Student: How does a binder grip a site where exposed charges surround a nonpolar patch made partly of very small residues? The target is a CheY or CheY-like receiver domain from Cyclonatronum, and the binder is a nanobody.

Target sequence: MRFEVLVIDDDQITLMLHKTLVSRAGLHNDAKKFLNGKLALDHIIENDADDIAYLALLDINMPVMDGWGFMDGYLAANLKSKLYVVMITSSVDNPDRERAESYPMVIDYFTKPVVKEQVAKLSEHEAIKPLLSA

Starting nanobody: QVQLVESGGGLVQAGGSLRLSCAASGFTSPIHHAAWYRQAPGKEREWVAAIIVDNGNTKYADSVKGRFTISRDNAKNTVYLQMNSLKPEDTAVYYCYVVAKTGYWGQGTQVTVSA

Modelled complex:
Amino acid sequence: MRFEVLVIDDDQITLMLHKTLVSRAGLHNDAKKFLNGKLALDHIIENDADDIAYLALLDINMPVMDGWGFMDGYLAANLKSKLYVVMITSSVDNPDRERAESYPMVIDYFTKPVVKEQVAKLSEHEAIKPLLSA
Amino acid sequence: QVQLVESGGGLVQAGGSLRLSCAASGFTSPIHHAAWYRQAPGKEREWVAAIIVDNGNTKYADSVKGRFTISRDNAKNTVYLQMNSLKPEDTAVYYCYVVAKTGYWGQGTQVTVSA
Repeated sequence: MRFEVLVIDDDQITLMLHKTLVSRAGLHNDAKKFLNGKLALDHIIENDADDIAYLALLDINMPVMDGWGFMDGYLAANLKSKLYVVMITSSVDNPDRERAESYPMVIDYFTKPVVKEQVAKLSEHEAIKPLLSA
Repeated sequence: QVQLVESGGGLVQAGGSLRLSCAASGFTSPIHHAAWYRQAPGKEREWVAAIIVDNGNTKYADSVKGRFTISRDNAKNTVYLQMNSLKPEDTAVYYCYVVAKTGYWGQGTQVTVSA
């Protein structure tokens, strides 16, 4: 099973910070950066296969296609790849959390600022741990 | 505001054809993806077909491949599902699903295929 980490946020500085956190947490050394949900979804669709899994660190509010649109687009396209999502938000408001819980691919929900310890704990998640073994 | 209006459902005999339409209005962002889902009584909603608007790529569930065709008319902002060689197993409520900035569901249209 091939494994890719996607960092998805409309802010370039945030993308670099999250990519660096993913590497320093030991989760992945080459996370791919995307400025909106559309670019990330296009990547997944173009490379769709039954032997790849994705972990997306996904911001909610973005232009062009937001985090909801990204997940909805994945579901609508009925892809062969596996997708796991950590939702990232600057808000503590419960409506976004409740909405996120209705998505089957969502495995966690982080508030900004994201810290290394949050990302490192993903390596112990039952869905992610098998993807890290060589 | 944003509305998806489905039409074209109805009663048809096995072997017949129907064309479903999903007219999108009130969108301020481009539509990126569209899909059709269906739900038979007592079953989970299942995916049927999808189209990626930018490149025109289509995908189909195995159960409908070769019989159903999804398409889009960009000028009318409308998504279609042409359903040919219909079987009683195709009986369901059919839902349009559209992704622009976020995702939107239609209210559904009933398709009934009699033996």

Tutor: It has to cover the patch while accommodating the charges. Here the target's G69, G73 and A76 form a helical face near L41 and M65, bordered by K38, D42, D48, D66 and D72. Numbering is sequential along each chain, with no antibody scheme. All structures and binding effects here are computed estimates that would need confirming by experiment. Each variant is compared with the parent sequence, meaning the best design so far.

Student: Rate G103P, in CDR3, as positive, negative or null for affinity.

Tutor: Negative, most likely. The glycine backbone hydrogen-bonds to the target's D72, whereas the proline variant has no reliably predicted pose. Proline lacks an amide hydrogen and restricts the backbone, either of which could disrupt that bond.

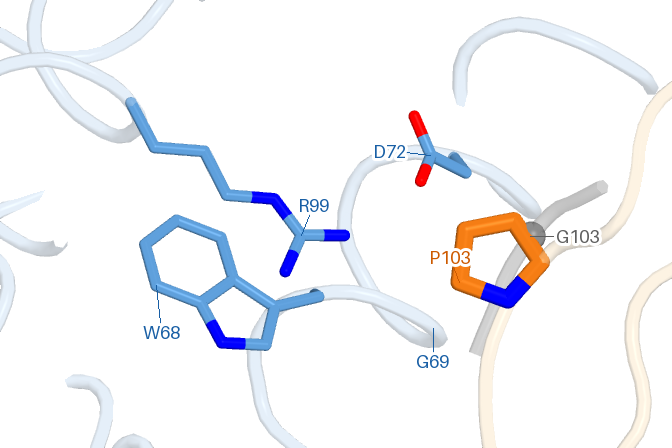
G103P, with the old residue gray, the new one orange, and target residues W68, G69, D72 and R99 blue. Here and below, any dashes link polar atoms that lie close in one sampled model; the description keeps to bonds found in a majority of the models.

Student: Does A50D, in CDR2, undermine what the parent sequence does well?

Tutor: Yes, it is predicted to. Alanine just grazes the target's A76 and A77, and with aspartate the binding arrangement becomes uncertain. A carboxylate there would probably shed water without finding a compensating partner.

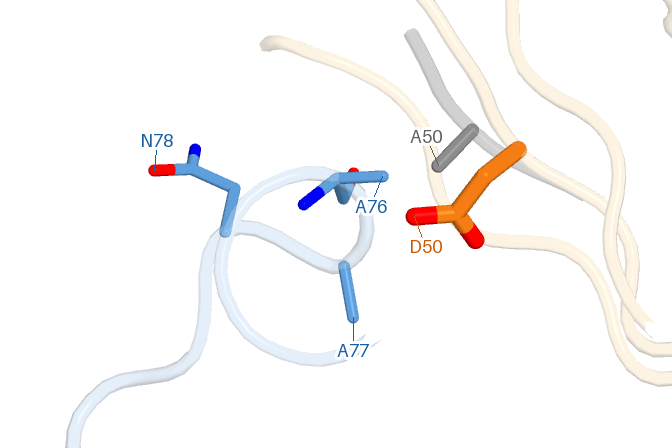
A50D beside target residues A76, A77 and N78.

Student: Would T102G/G103S compromise the binder's hold?

Tutor: Yes, a weaker hold is expected. In the parent sequence, T102 hydrogen-bonds to the target's R99 and G103 to its D72. The variant cannot be placed with confidence. Losing threonine's hydroxyl or crowding the glycine position might be responsible, but the two substitutions are not separated.

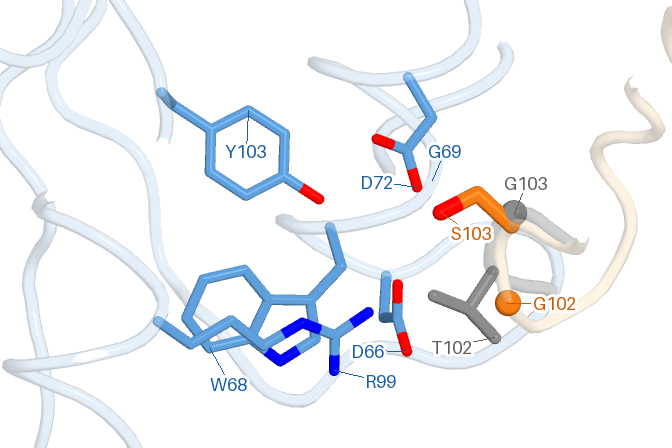
T102G/G103S laid onto the earlier design's pose, near target residues D66, W68, D72 and R99.

Student: Claim: A50L/K101T binds better than the parent sequence. Agree or disagree?

Tutor: Disagree; it is predicted to bind worse. The binder's K101 lies against the target's D66 and shares a backbone hydrogen bond with it, but no dependable complex emerges for the variant. Branched threonine could disturb that pairing, or leucine could overfill the space by the target's A76 and A77.

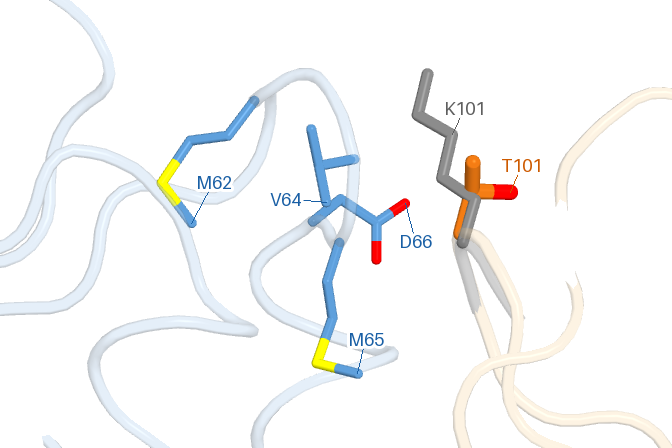
K101T beside target residues M62, V64, M65 and D66.

Student: Does S29Y/T102R outperform the parent sequence?

Tutor: Yes, in the prediction, and both substitutions carry forward. In CDR1, serine has no lasting contact, while tyrosine rests on the target's P63 and V64. In CDR3, arginine trades threonine's hydrogen bond to target R99 for a salt bridge with target D66 and packing against D66 and W68. Either could supply the gain.

Elsewhere, binder H32 gains contacts with target L41 and D42, binder H33 shifts from target L41 to the G73 backbone, and framework Y37 loses its hydrogen bonds to the target's backbone.

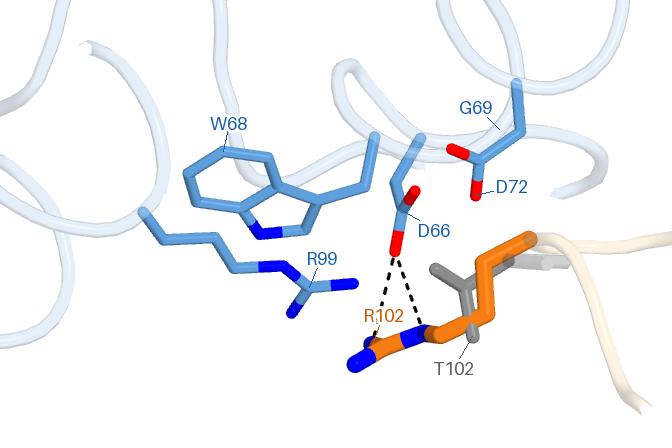
T102R beside target residues D66, W68, D72 and R99.

Student: How would you rate A100T, in CDR3: positive, negative or null?

Tutor: Negative, by the computed estimate. Both residues only brush the target's V64 and M65. Other contacts reshuffle: binder H32 loses target L41 and D42, for instance, while binder Y97 gains a hydrogen bond to target D72. The contacts offer no clear cause.

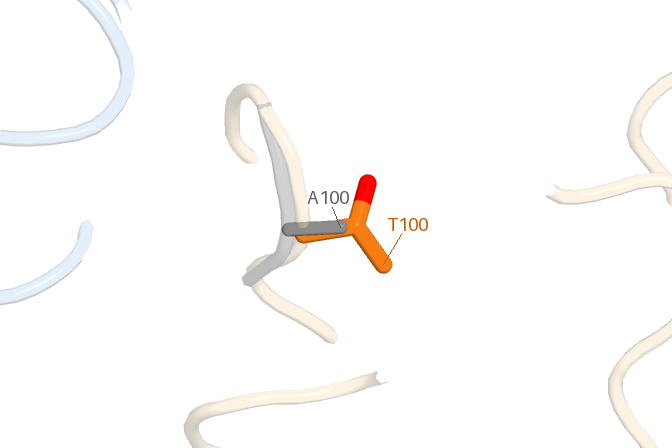
A100T, with no target residue close enough to be drawn.

Student: Does I52Y, in CDR2, undermine the existing fit?

Tutor: Yes, and the predicted loss is large. Isoleucine lightly touches the target's I45, while tyrosine leaves no trustworthy pose. A light contact need not mean spare room, and the long, rigid ring may simply not fit.

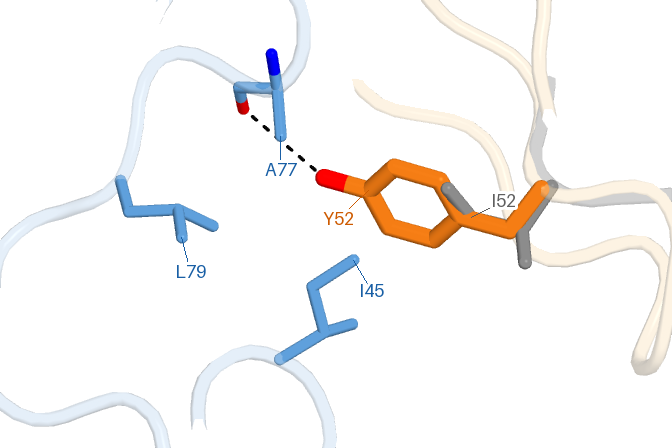
I52Y beside target residues I45, A77 and L79.

Student: Would H32A, in CDR1, loosen the hold?

Tutor: Unlikely; the modelled hold stays about the same, so histidine remains. It packs against the target's K38, L41 and M65 and hydrogen-bonds to D42. Alanine keeps only K38, and neighbouring H33 loses target A76. Perhaps histidine's contacts barely repay the cost of removing water from its polar ring.

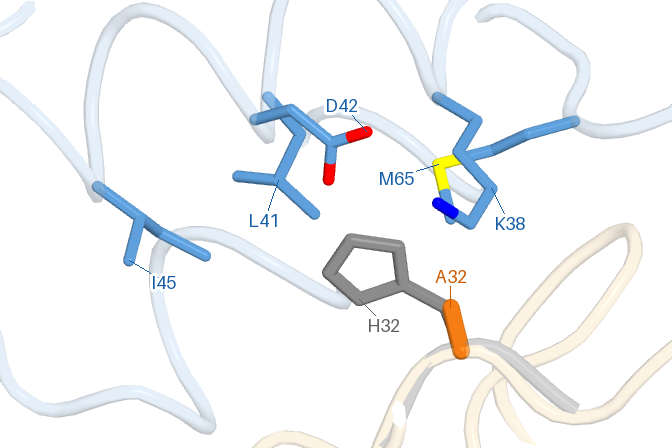
H32A beside target residues K38, L41, D42 and M65.

Student: Suppose I claim that Y29F makes a better binder. Do you agree?

Tutor: I disagree; it is predicted to be far worse. Tyrosine lies on the target's P63 and V64, and removing just its hydroxyl leaves the complex poorly defined. That suggests the hydroxyl matters, although these packing contacts do not explain why.

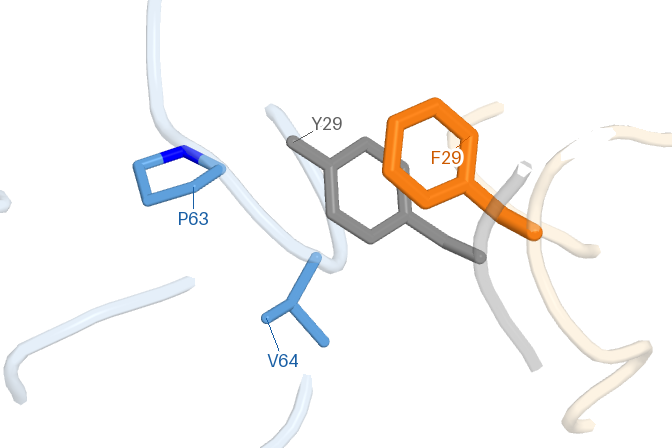
Y29F beside target residues P63 and V64.

Student: Does Y97L, at the base of CDR3, outperform the parent sequence?

Tutor: Yes, it is expected to, and it joins the parent sequence. Both side chains pack against the target's A76. With leucine, binder H33, A35 and I52 gain packing on target L41, A76 and I45 respectively, although binder H32 loses target L41 and D42, and H33 loses its bond to target G73. The smaller nonpolar residue may let the surfaces settle together more closely.

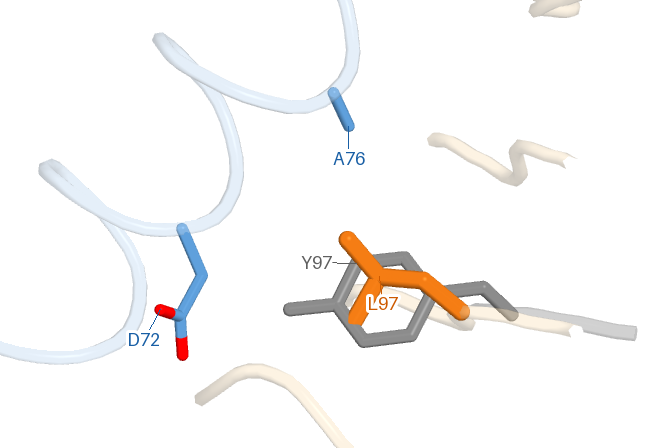
Y97L beside target residues D72 and A76.

Student: With that leucine in place, is A100T positive, negative or null?

Tutor: Most likely negative again. The modelled contact with the target's V64 and M65 stays marginal, so the interface gives no explanation. Threonine's branching may suit the loop's shape less well in both backgrounds.

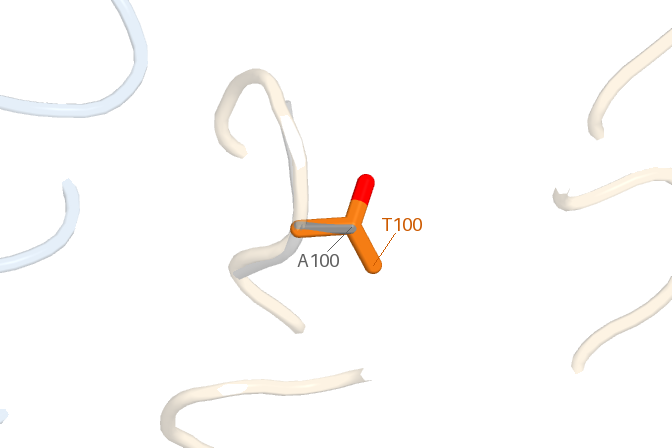
A100T, with no target residue near enough to appear.

Student: Does G103A undermine what the parent sequence achieves?

Tutor: Yes, according to the prediction. Alanine touches the target's D72 but loses glycine's backbone hydrogen bond to it. Binder H33 moves from target L41 to G73, while binder A35 and V99 lose target A76 and G69 respectively. Together with the proline result, this suggests the loop needs glycine's small size or backbone freedom.

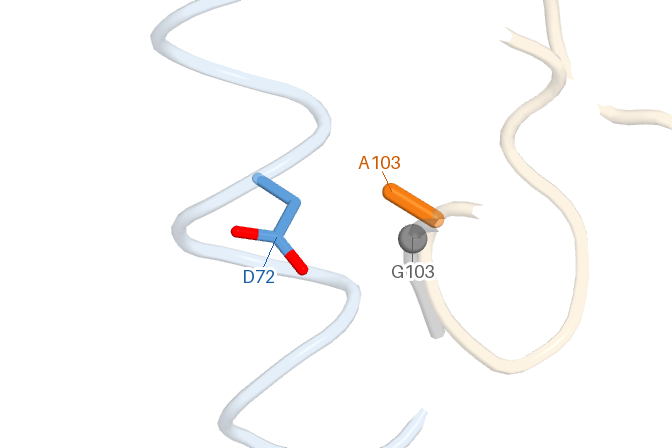
G103A beside target residue D72.

Student: Would K59E, in CDR2, compromise the hold?

Tutor: Yes, it is predicted to weaken it severely. Lysine donates hydrogen bonds to the target's backbone at A77 and N78, whereas glutamate finds no stable partner. A carboxylate cannot donate to those carbonyls, and the target's nearby D48 may also repel it.

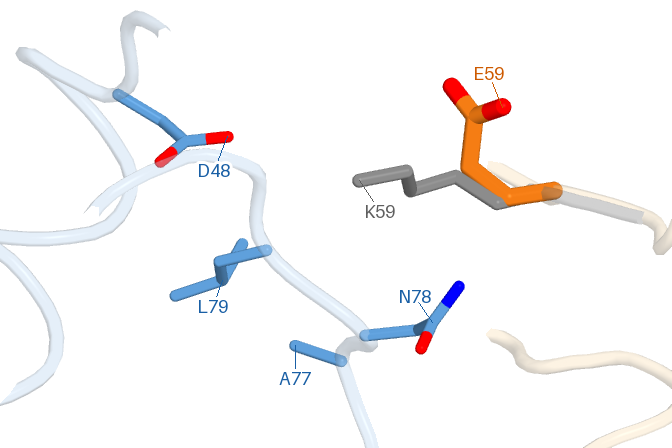
K59E beside target residues D48, A77, N78 and L79.

Student: Claim: V99L/A100G, in CDR3, improves binding. Agree or disagree?

Tutor: Disagree; computed binding is far worse. Valine sits against the target's G69, D72 and G73, and alanine skims its V64 and M65. The variant has no convincing bound arrangement. Leucine may be too long for that helical face, or glycine may slacken the loop; neither is tested alone.

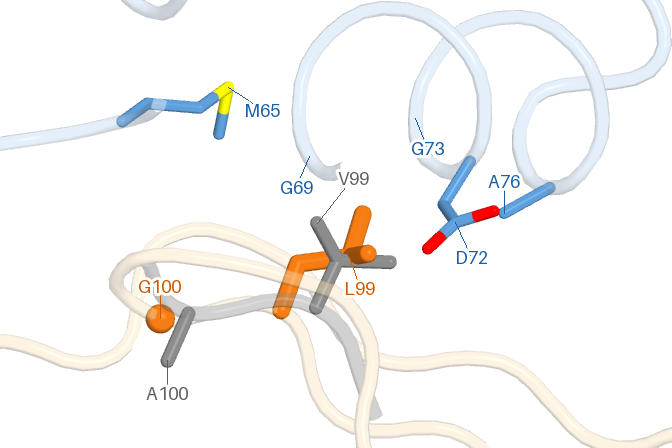
V99L/A100G beside target residues M65, G69, D72 and G73.

Student: Does K101R outperform the parent sequence?

Tutor: No, they are predicted to perform alike, and lysine stays. Arginine preserves the packing and backbone pairing with the target's D66, adding contact with V64 and M65 and a hydrogen bond to the M62 backbone. Those additions may only offset the cost of immobilizing a long side chain.

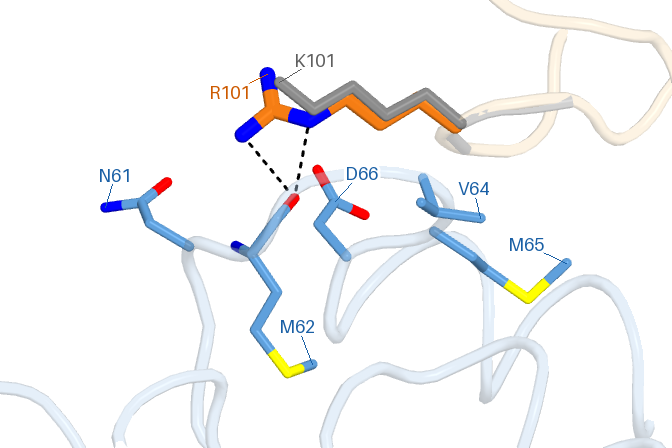
K101R beside target residues M62, V64, M65 and D66.

Student: Rate Y29F/L97N as positive, negative or null.

Tutor: Strongly negative, as modelled. Phenylalanine loses tyrosine's contact with the target's V64, and polar asparagine only skirts target D72 and A76, where leucine packs against A76. Binder K101 also loses packing on target D66, though framework Y37 and W47 gain contacts with target A76. Y29F alone fares very poorly in the earlier background, so asparagine's share is unknown.

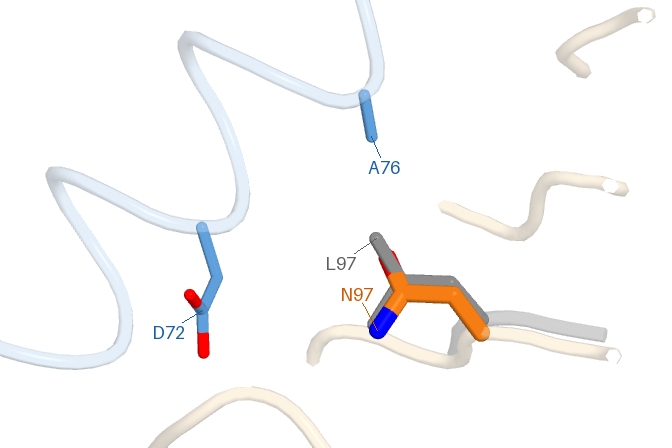
L97N beside target residues D72 and A76.

Student: Does H33I, in CDR1, undermine the parent sequence's strengths?

Tutor: No, it builds on them with a large predicted gain, and it is kept. Histidine leans on the target's L41, whereas isoleucine covers its G73 and A76, and binder A35 gives up contact with A76. Glycine and alanine leave the helix surface accessible, so a branched hydrocarbon can plausibly fit closely without burying polar atoms.

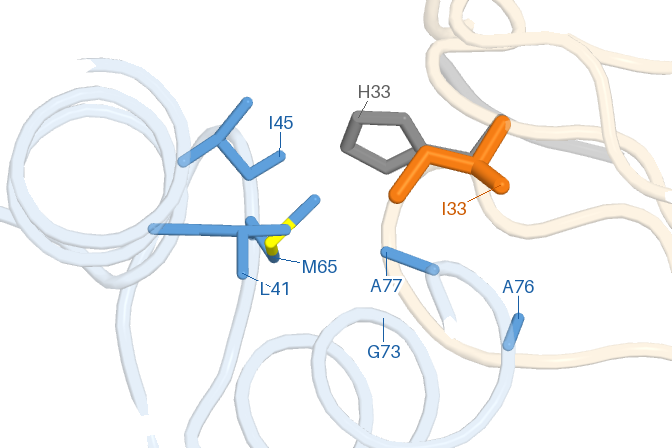
H33I beside target residues L41, M65, G73 and A76.

Student: Which design comes out best overall?

Tutor: The one carrying S29Y/H33I/Y97L/T102R. It has a confidently modelled interface and is predicted to bind far better than the starting nanobody.

Final sequence: QVQLVESGGGLVQAGGSLRLSCAASGFTYPIHIAAWYRQAPGKEREWVAAIIVDNGNTKYADSVKGRFTISRDNAKNTVYLQMNSLKPEDTAVYYCLVVAKRGYWGQGTQVTVSA

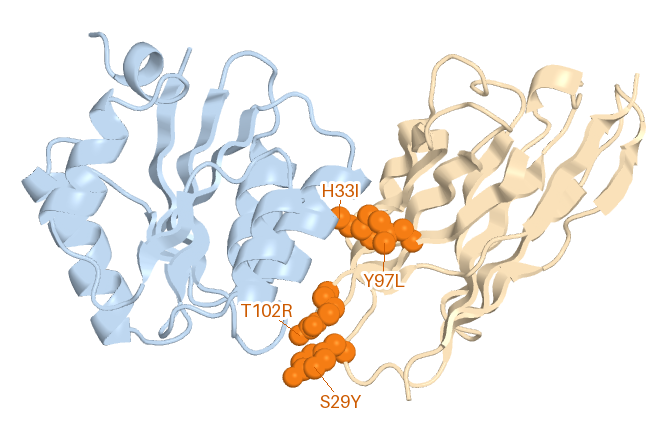
The whole final complex, with the target pale blue, the binder pale orange, and side chains that differ from the start as orange spheres.

Student: So what does this target want from a binder?

Tutor: The predictions favor aliphatic side chains facing the target's helix around G73 and A76: isoleucine at binder position 33, leucine at 97 and the original valine at 99. Around them, they favor tyrosine at 29 against target V64 together with arginine at 102 against target D66 and W68. They also favor lysine at 59 to bond with the target's backbone, and glycine at 103 to present its own backbone to target D72.

There is some latitude in the binder at 32, which accepts alanine, and at 101, where lysine or arginine keeps the backbone pairing with target D66. The predictions argue against acidic residues at binder positions 50 and 59, phenylalanine at 29, tyrosine at 52, threonine at 100 and replacing the glycine at 103.